# Side-chain recognition between a minibinder and a DUF4440 protein

The target is a DUF4440 domain-containing protein. Its binding site combines a helix, several strands and adjoining loops, with aromatic and aliphatic side chains set among polar ones.

Target sequence: MEKNSIVTAEIELLTAIRNSDIAVLEKLLHDDLLFNMPDGQTITKEFDLNSYRSGKMKIDSLEASDQIINVIGDSAVVAVTVSLKGAYDNNPINGVLKYIRVWKQFDDNLKVIAGSCVQLA

The starting minibinder, 74 residues long: LAELLRFIRGNVEELRGGLDSGGAYALAIFIFFLILEAQQEIARNGAPQGQVRELEELRRQHKEATREVRRRNE

A model of the two together, with the target as the first chain:
């Protein structure tokens, strides 16, 4: 597993989120992934996808900074800061969140298997 | 802050009222961001104790409602 593959996967993930691209997200997210929101709630892949399927969430920008990638065997741990701007049903949402995301190689596919984030701003 | 708390309360009430499954997930995430905004406002400017308590109660209600949405649709 090479760092550049993870850099590309991270870009693809953020692009799919911006576009609410369910087909790409289904490919990139492992079915059994768990993710902790900053408020302490744990969400699943289907919870996340259903929020995008509603059509009420619109993401205008997701800008990554301060990315750190550690490749550990068939896995990679990513630390990254993401500045989010968007809207729910035309009501603005904003946030600066710092993520840990874990990718794992499955045959020729990289999938997110775990994550957590904290709020910076 | 009073306006934001009123807005959060209205959206939490709507979430608790049993929206269809698609809308409920998105609304739950939206309320999370509203609560985040209110917490940041309090951290920056302070707030009366009554408003702080109201936000904490809304936060609890939101978490319960979100869990219920998950339970009903899973």

The binder's second helix lies across target residues Met37, Phe47, Tyr88, Ile93 and Gln119, while its third helix meets Asp39, Gln41, Thr42 and Phe47. All structures and effects on binding are a prediction model's estimates, not measurements. Each mutant is made from, and compared with, the best design so far, called the current lead.

## A26S

A26S leaves predicted binding essentially unchanged. Ala26, in the binder's second helix, rests against target Tyr88. Serine keeps that contact, touches target Ser51 and hydrogen-bonds to target Ser54. The new bond may only repay the cost of taking a hydroxyl out of water, and the current lead keeps alanine.

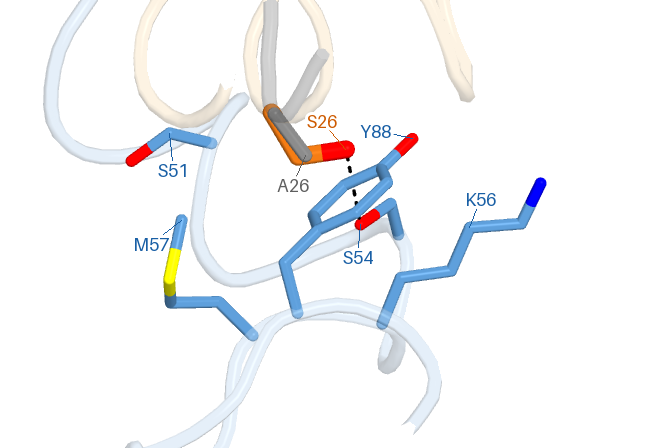
A26S near target Ser51, Ser54 and Tyr88, with the old side chain gray, the new one orange and target residues blue. Throughout, dashed lines are the polar contacts of just the one model drawn; the description keeps to bonds found in a majority of the models.

## I29N

I29N is predicted to be tolerated, without gain. Both side chains at this second-helix position meet target Phe47, and asparagine adds a hydrogen bond to target Ser51. Trading hydrophobic surface for a polar interaction appears to be an even exchange, so Ile29 stays.

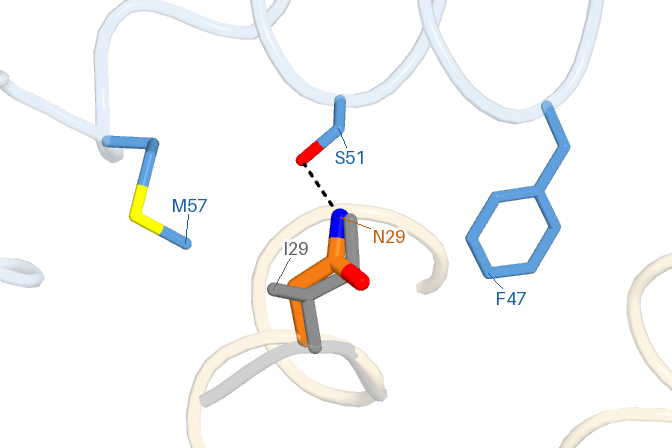
I29N beside target Phe47, Ser51 and Met57.

## G23D/L36F

With G23D/L36F, the modelled interaction gets stronger. Early in the second helix, Gly23 only grazes target Ser54 and Tyr88, whereas aspartate forms a salt bridge with target Lys56. Farther along, phenylalanine keeps Leu36's contact with target Gln119 and extends to Ala121. Binder Ala26, Val69 and Arg70 also gain contacts. Charge pairing and a broader hydrophobic face could each help, but their shares cannot be separated. Both edits are carried forward.

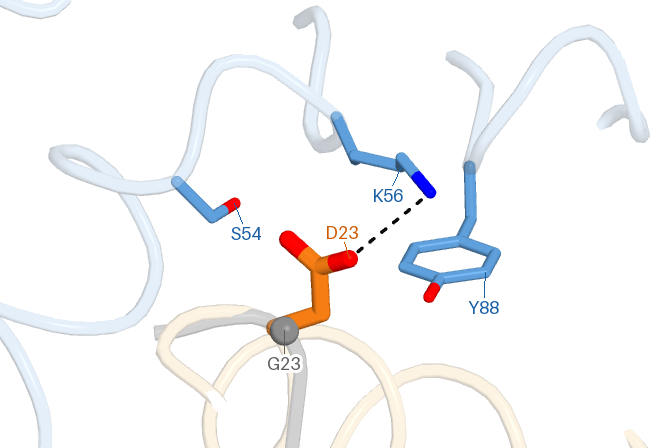
G23D with target Ser54, Lys56 and Tyr88.

## D23M/A26R

D23M/A26R comes out far behind in the prediction. In the current lead, Asp23 pairs with target Lys56, and Ala26 nestles among target Ser51, Met57 and Tyr88. The mutant cannot be placed reliably on the target, so its contacts are unknown. Methionine cannot form the salt bridge, and arginine may be too large for alanine's space, but neither explanation is isolated. The pair is dropped.

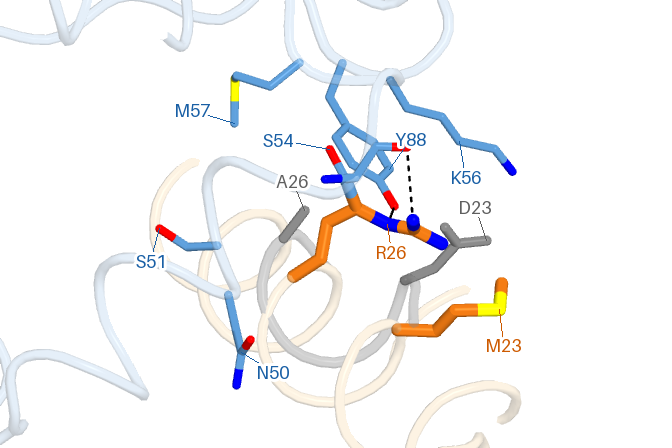
D23M/A26R with target Ser51, Lys56, Met57 and Tyr88.

## Y25P

Y25P improves predicted binding. Binder Tyr25 lies against Phe47, Asn50 and Ser51 of the target helix and hydrogen-bonds to Asn50. Proline gives up that bond but keeps the same neighbours, while binder Phe7 gains contact with target Asn91 and binder Phe32 with target Gln119. Proline often suits the start of a helix, and removing the bulky aromatic ring may let the binder settle better. Pro25 joins the current lead.

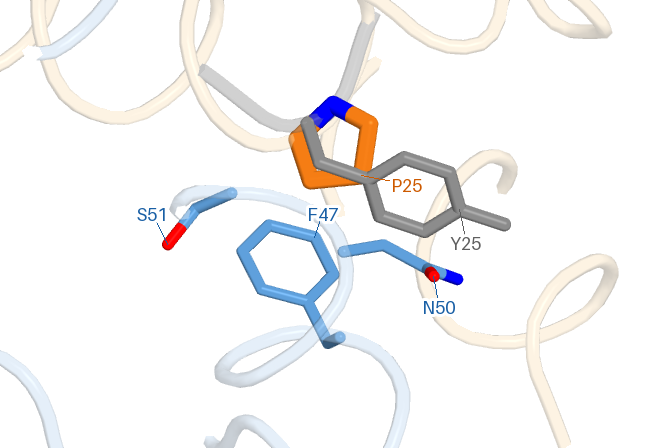
Y25P facing target Phe47, Asn50 and Ser51.

## R70Y

The R70Y mutant ranks worse. Arg70, in the third helix, hydrogen-bonds to the backbone of target Thr42 and touches Thr44 and Phe47. Tyrosine loses the bond but adds target Ile43 to those neighbours, and elsewhere binder Phe32 parts from target Met37. The large, rigid ring may disturb how the helices sit. The edit is not kept.

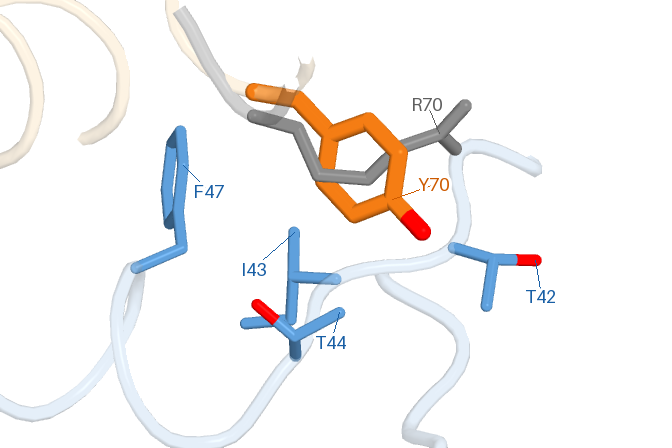
R70Y alongside target Thr42, Ile43, Thr44 and Phe47.

## P25Q

P25Q makes little difference to the prediction. Glutamine meets target Phe47, Asn50 and Ser51, just as proline does. Since a flexible polar side chain serves about as well, the earlier gain at this position may owe more to removing tyrosine than to proline's rigidity. Pro25 remains.

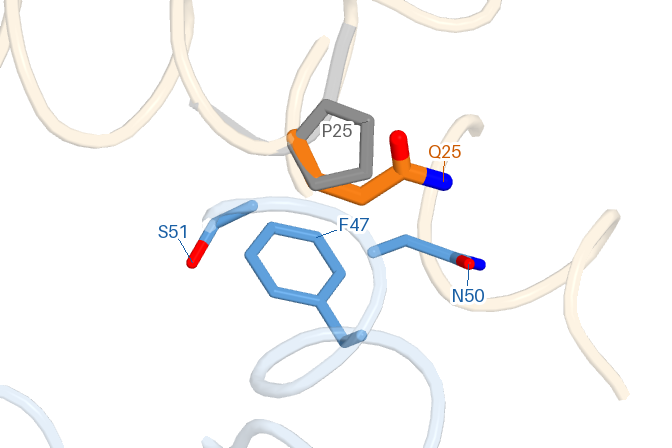
P25Q against target Phe47, Asn50 and Ser51.

## F7A/V69M

Predicted binding is reduced by F7A/V69M. Phe7 reaches from the binder's first helix to target Asn91, whereas alanine makes no consistent contact. In the third helix, methionine touches target Phe47 as Val69 does, but binder Asn73 loses its hydrogen bond to target Asn50. Either the missing ring or the longer chain could be responsible, and neither edit is retained.

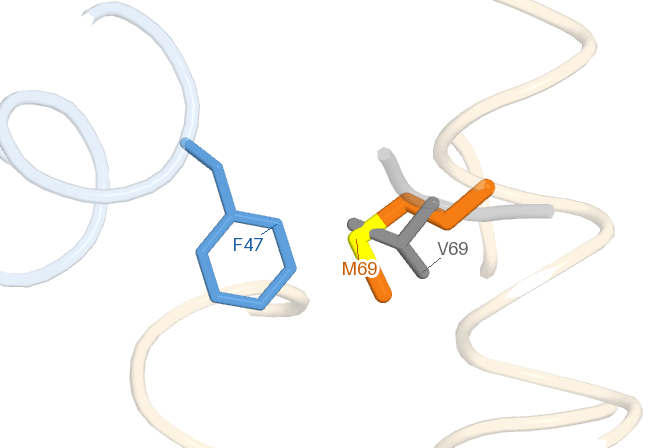
V69M next to target Phe47.

## K63R

K63R comes out level with the current lead in the prediction. Lys63, in the third helix, touches target Asp39 and Gln41. Arginine keeps the positive charge and the Gln41 contact and hydrogen-bonds to the Asp39 backbone, while binder Phe7 loses target Asn91. The added bond brings no evident net benefit, so lysine stays.

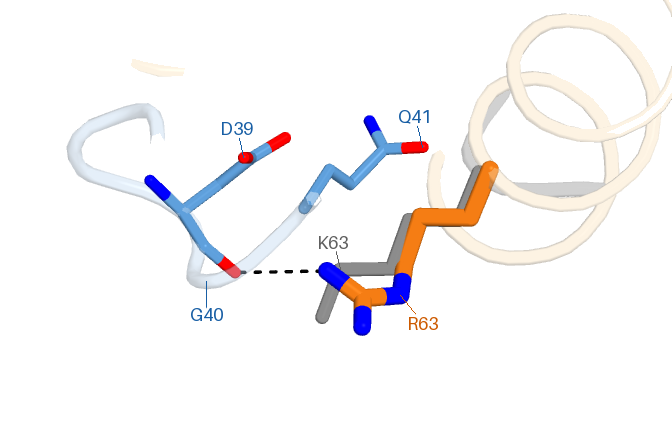
K63R near target Asp39, Gly40 and Gln41.

## R70A

With R70A, the modelled interaction is about as strong as before. Alanine still touches target Phe47 but gives up Thr44 and the bond to Thr42. Binder Arg67 gains a backbone hydrogen bond with target Gln41 and binder Asn73 reaches Phe47, although binder Phe32 loses target Met37. Arginine's interactions thus seem replaceable, which suggests that R70Y suffers from more than the missing bond. The current lead is unchanged.

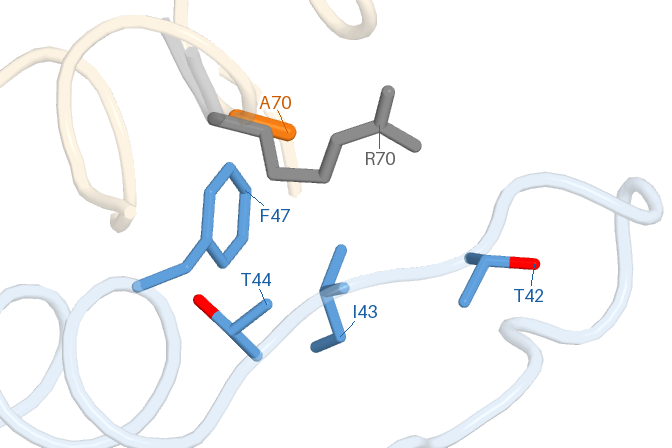
R70A with target Thr42, Thr44 and Phe47.

## F30I

F30I is predicted to be severely damaging. Phe30, in the second helix, lies among target Tyr88, Asn91 and Ile93. Isoleucine no longer reaches Ile93, and the binder shifts on the target. New contacts form, including a hydrogen bond from binder Asn11 to target Asn91, but binder Phe7, Asp23 and Pro25 lose target Asn91, Lys56 and Asn50, respectively. The aromatic ring probably helps hold the whole interface in register, and it stays.

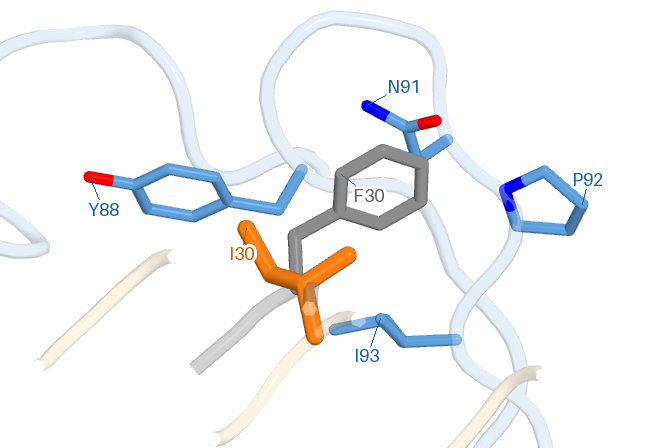
F30I among target Tyr88, Asn91 and Ile93.

## P25L/F36H

The modelled interaction gets much weaker with P25L/F36H. Leu25 keeps target Phe47 and Ser51 but loses Asn50, and His36 keeps target Gln119 but loses Ala121. Binder Ile29 gains target Met37, yet the salt bridge to target Lys56 breaks and binder Ala26 separates from target Ser51 and Met57. The losses cluster near the start of the second helix, hinting that leucine fits poorly, though the pair cannot establish this. Both edits are set aside.

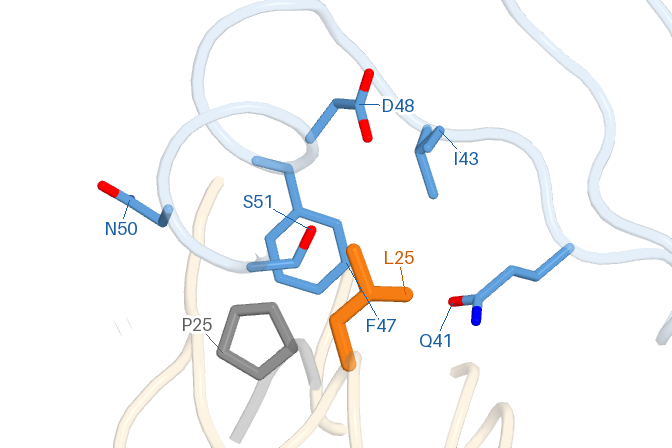
P25L beside target Phe47, Asn50 and Ser51.

## F33I

F33I falls behind in the prediction. From the second helix, Phe33 spans Leu84, Ile93 and Gln119 on the target's strands. Isoleucine retains only Ile93, and binder Ala26 also loses target Met57. Hydrophobicity alone seems insufficient where a side chain has to reach across so broad a surface. Phenylalanine is retained.

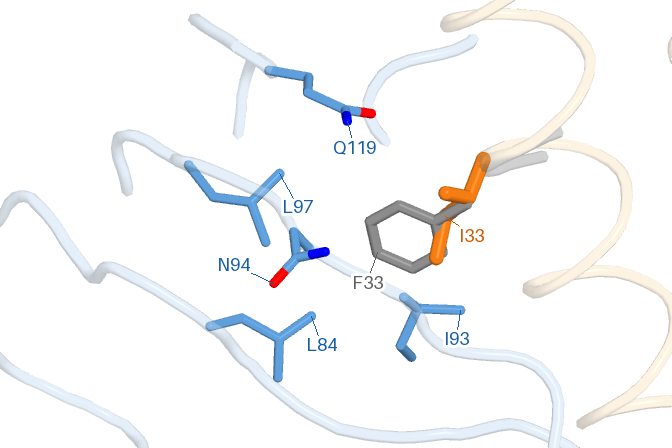
F33I with target Leu84, Ile93, Leu97 and Gln119.

## F30Y/K63H

F30Y/K63H ranks about the same as the current lead. Tyr30 preserves the contacts with target Tyr88, Asn91 and Ile93. His63 stays against target Asp39 and Gln41 and adds a hydrogen bond to Asp39, while binder Phe7 loses target Asn91. The result fits a preference for an aromatic ring at binder position 30, although the edits could offset each other. Neither is adopted.

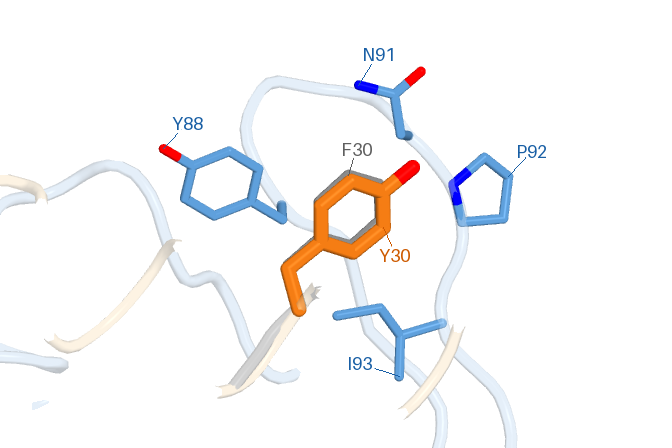
F30Y near target Tyr88, Asn91 and Ile93.

## G22H

Predicted binding is practically unchanged by G22H. Gly22, in the loop before the second helix, only brushes target Asn50 and Ser54. Histidine lies against target Arg53 and Ser54 and hydrogen-bonds to the Arg53 backbone. Binder Lys63 gains a bond to the backbone of target Asp39, while binder Phe7 loses target Asn91. Extra contact at this edge appears to add little, and glycine stays.

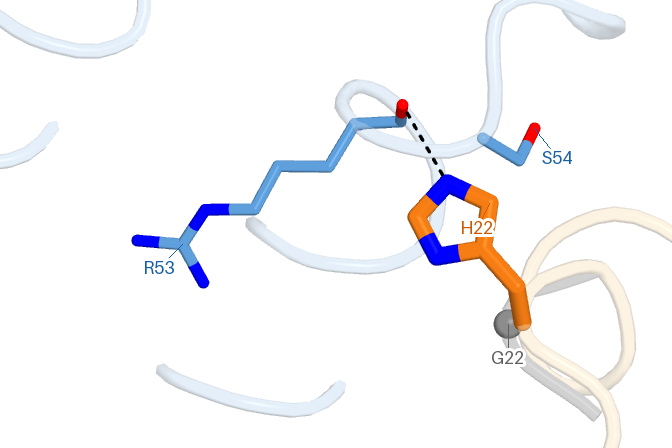
G22H next to target Arg53 and Ser54.

## F32M

F32M is predicted to be advantageous. Phe32, in the second helix, touches target Met37, Pro38, Asp39 and Gln119, and methionine keeps all but Gln119. The contacts alone do not explain the gain. Possibly a flexible, sulfur-containing chain follows this bend in the target better than a rigid ring. Met32 enters the current lead.

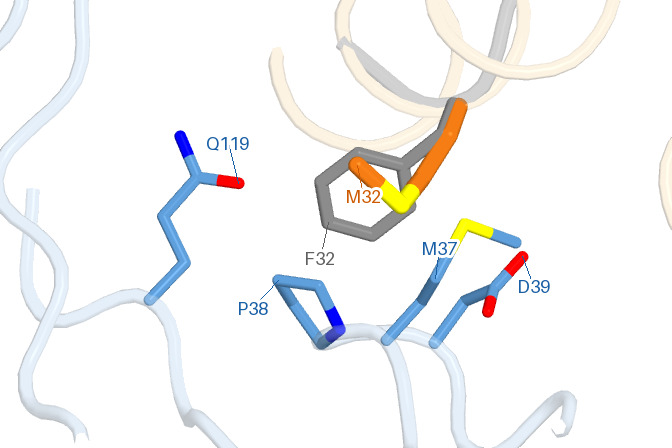
F32M facing target Met37, Pro38, Asp39 and Gln119.

## R70I

R70I comes out ahead in the prediction. Isoleucine gives up arginine's interactions with target Thr42 and Thr44 and sits against Ile43 and Phe47. Binder Ile29 now reaches target Met37, and binder Phe33 reaches target Leu97. Binder Lys63 exchanges its packing against target Gln41 for a backbone hydrogen bond, while binder Thr66 leaves Phe47. Given the tyrosine and alanine results, this patch seems to prefer a medium-sized aliphatic group. Ile70 is carried forward.

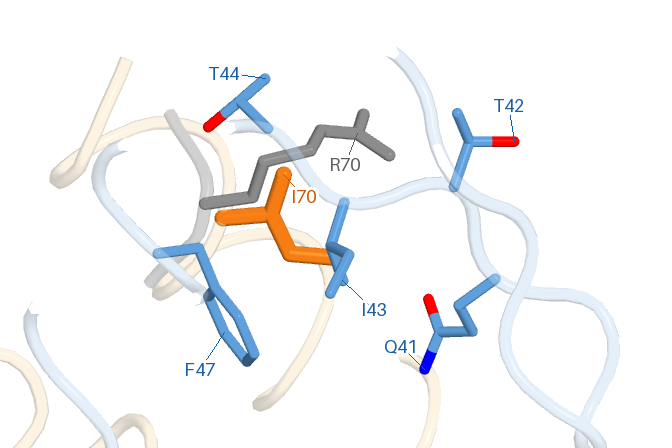
R70I alongside target Thr42, Ile43, Thr44 and Phe47.

## F36H

F36H alone is predicted to be tolerated, with no clear change. Histidine keeps target Gln119 but not Ala121, binder Ile29 loses target Met37, and binder Lys63 loses its backbone bond with target Gln41. This points toward leucine, or the combination, as the problem in P25L/F36H, although the current lead has since changed at positions 32 and 70. Phe36 stays.

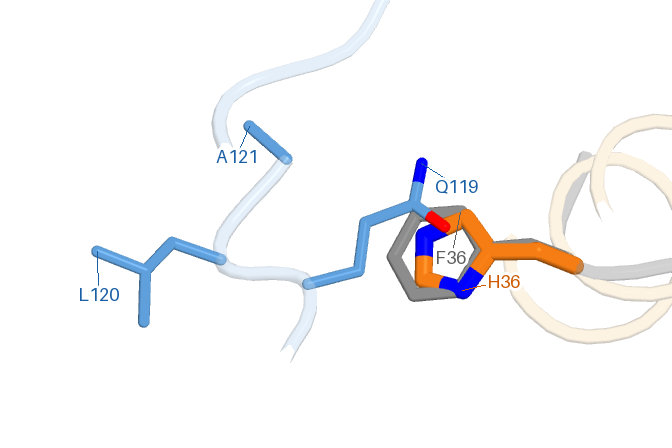
F36H with target Gln119, Leu120 and Ala121.

## G23D/Y25P/F32M/L36F/R70I

The best design overall carries G23D/Y25P/F32M/L36F/R70I. It ranks far better than the starting design, and its interface is predicted with confidence.

Final sequence: LAELLRFIRGNVEELRGGLDSGDAPALAIFIMFLIFEAQQEIARNGAPQGQVRELEELRRQHKEATREVIRRNE

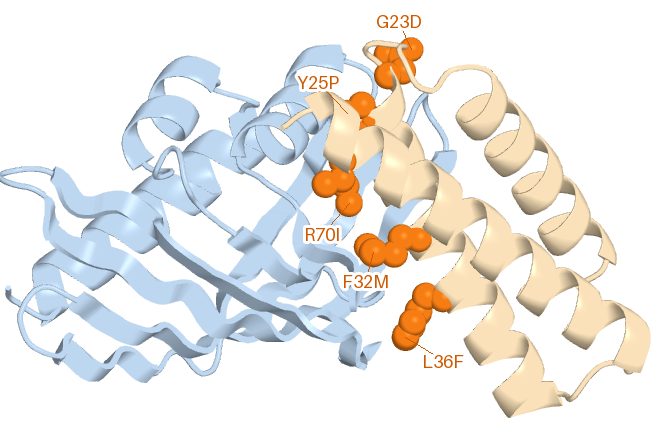
The final complex, with the target pale blue, the binder pale orange and side chains that differ from the start as orange spheres.

## What the target wants from a binder

The predictions favor an aromatic centre on the binder's second helix. Position 30 needs a ring against target Tyr88, Asn91 and Ile93, with tyrosine apparently an acceptable substitute for phenylalanine. At position 33, phenylalanine covers target Leu84, Ile93, Leu97 and Gln119.

Around this centre, they favor nonaromatic side chains: methionine at binder position 32 against target Met37 through Asp39, isoleucine at 70 against target Ile43 and Phe47, and proline or glutamine at 25 on the target helix. Small residues, alanine or serine, suit position 26. Binder Asp23, opposite target Lys56, and Phe36, beside target Gln119, are favored as a pair, though histidine also serves at 36.

The predictions argue against isoleucine at binder positions 30 and 33 and tyrosine at 25 and 70. They also disfavor D23M/A26R, P25L/F36H and F7A/V69M, each judged as a pair. Added hydrogen bonds from positions 22, 26, 29 and 63 bring no clear predicted gain, so the shape and reach of a side chain appear to matter more here than an extra polar contact.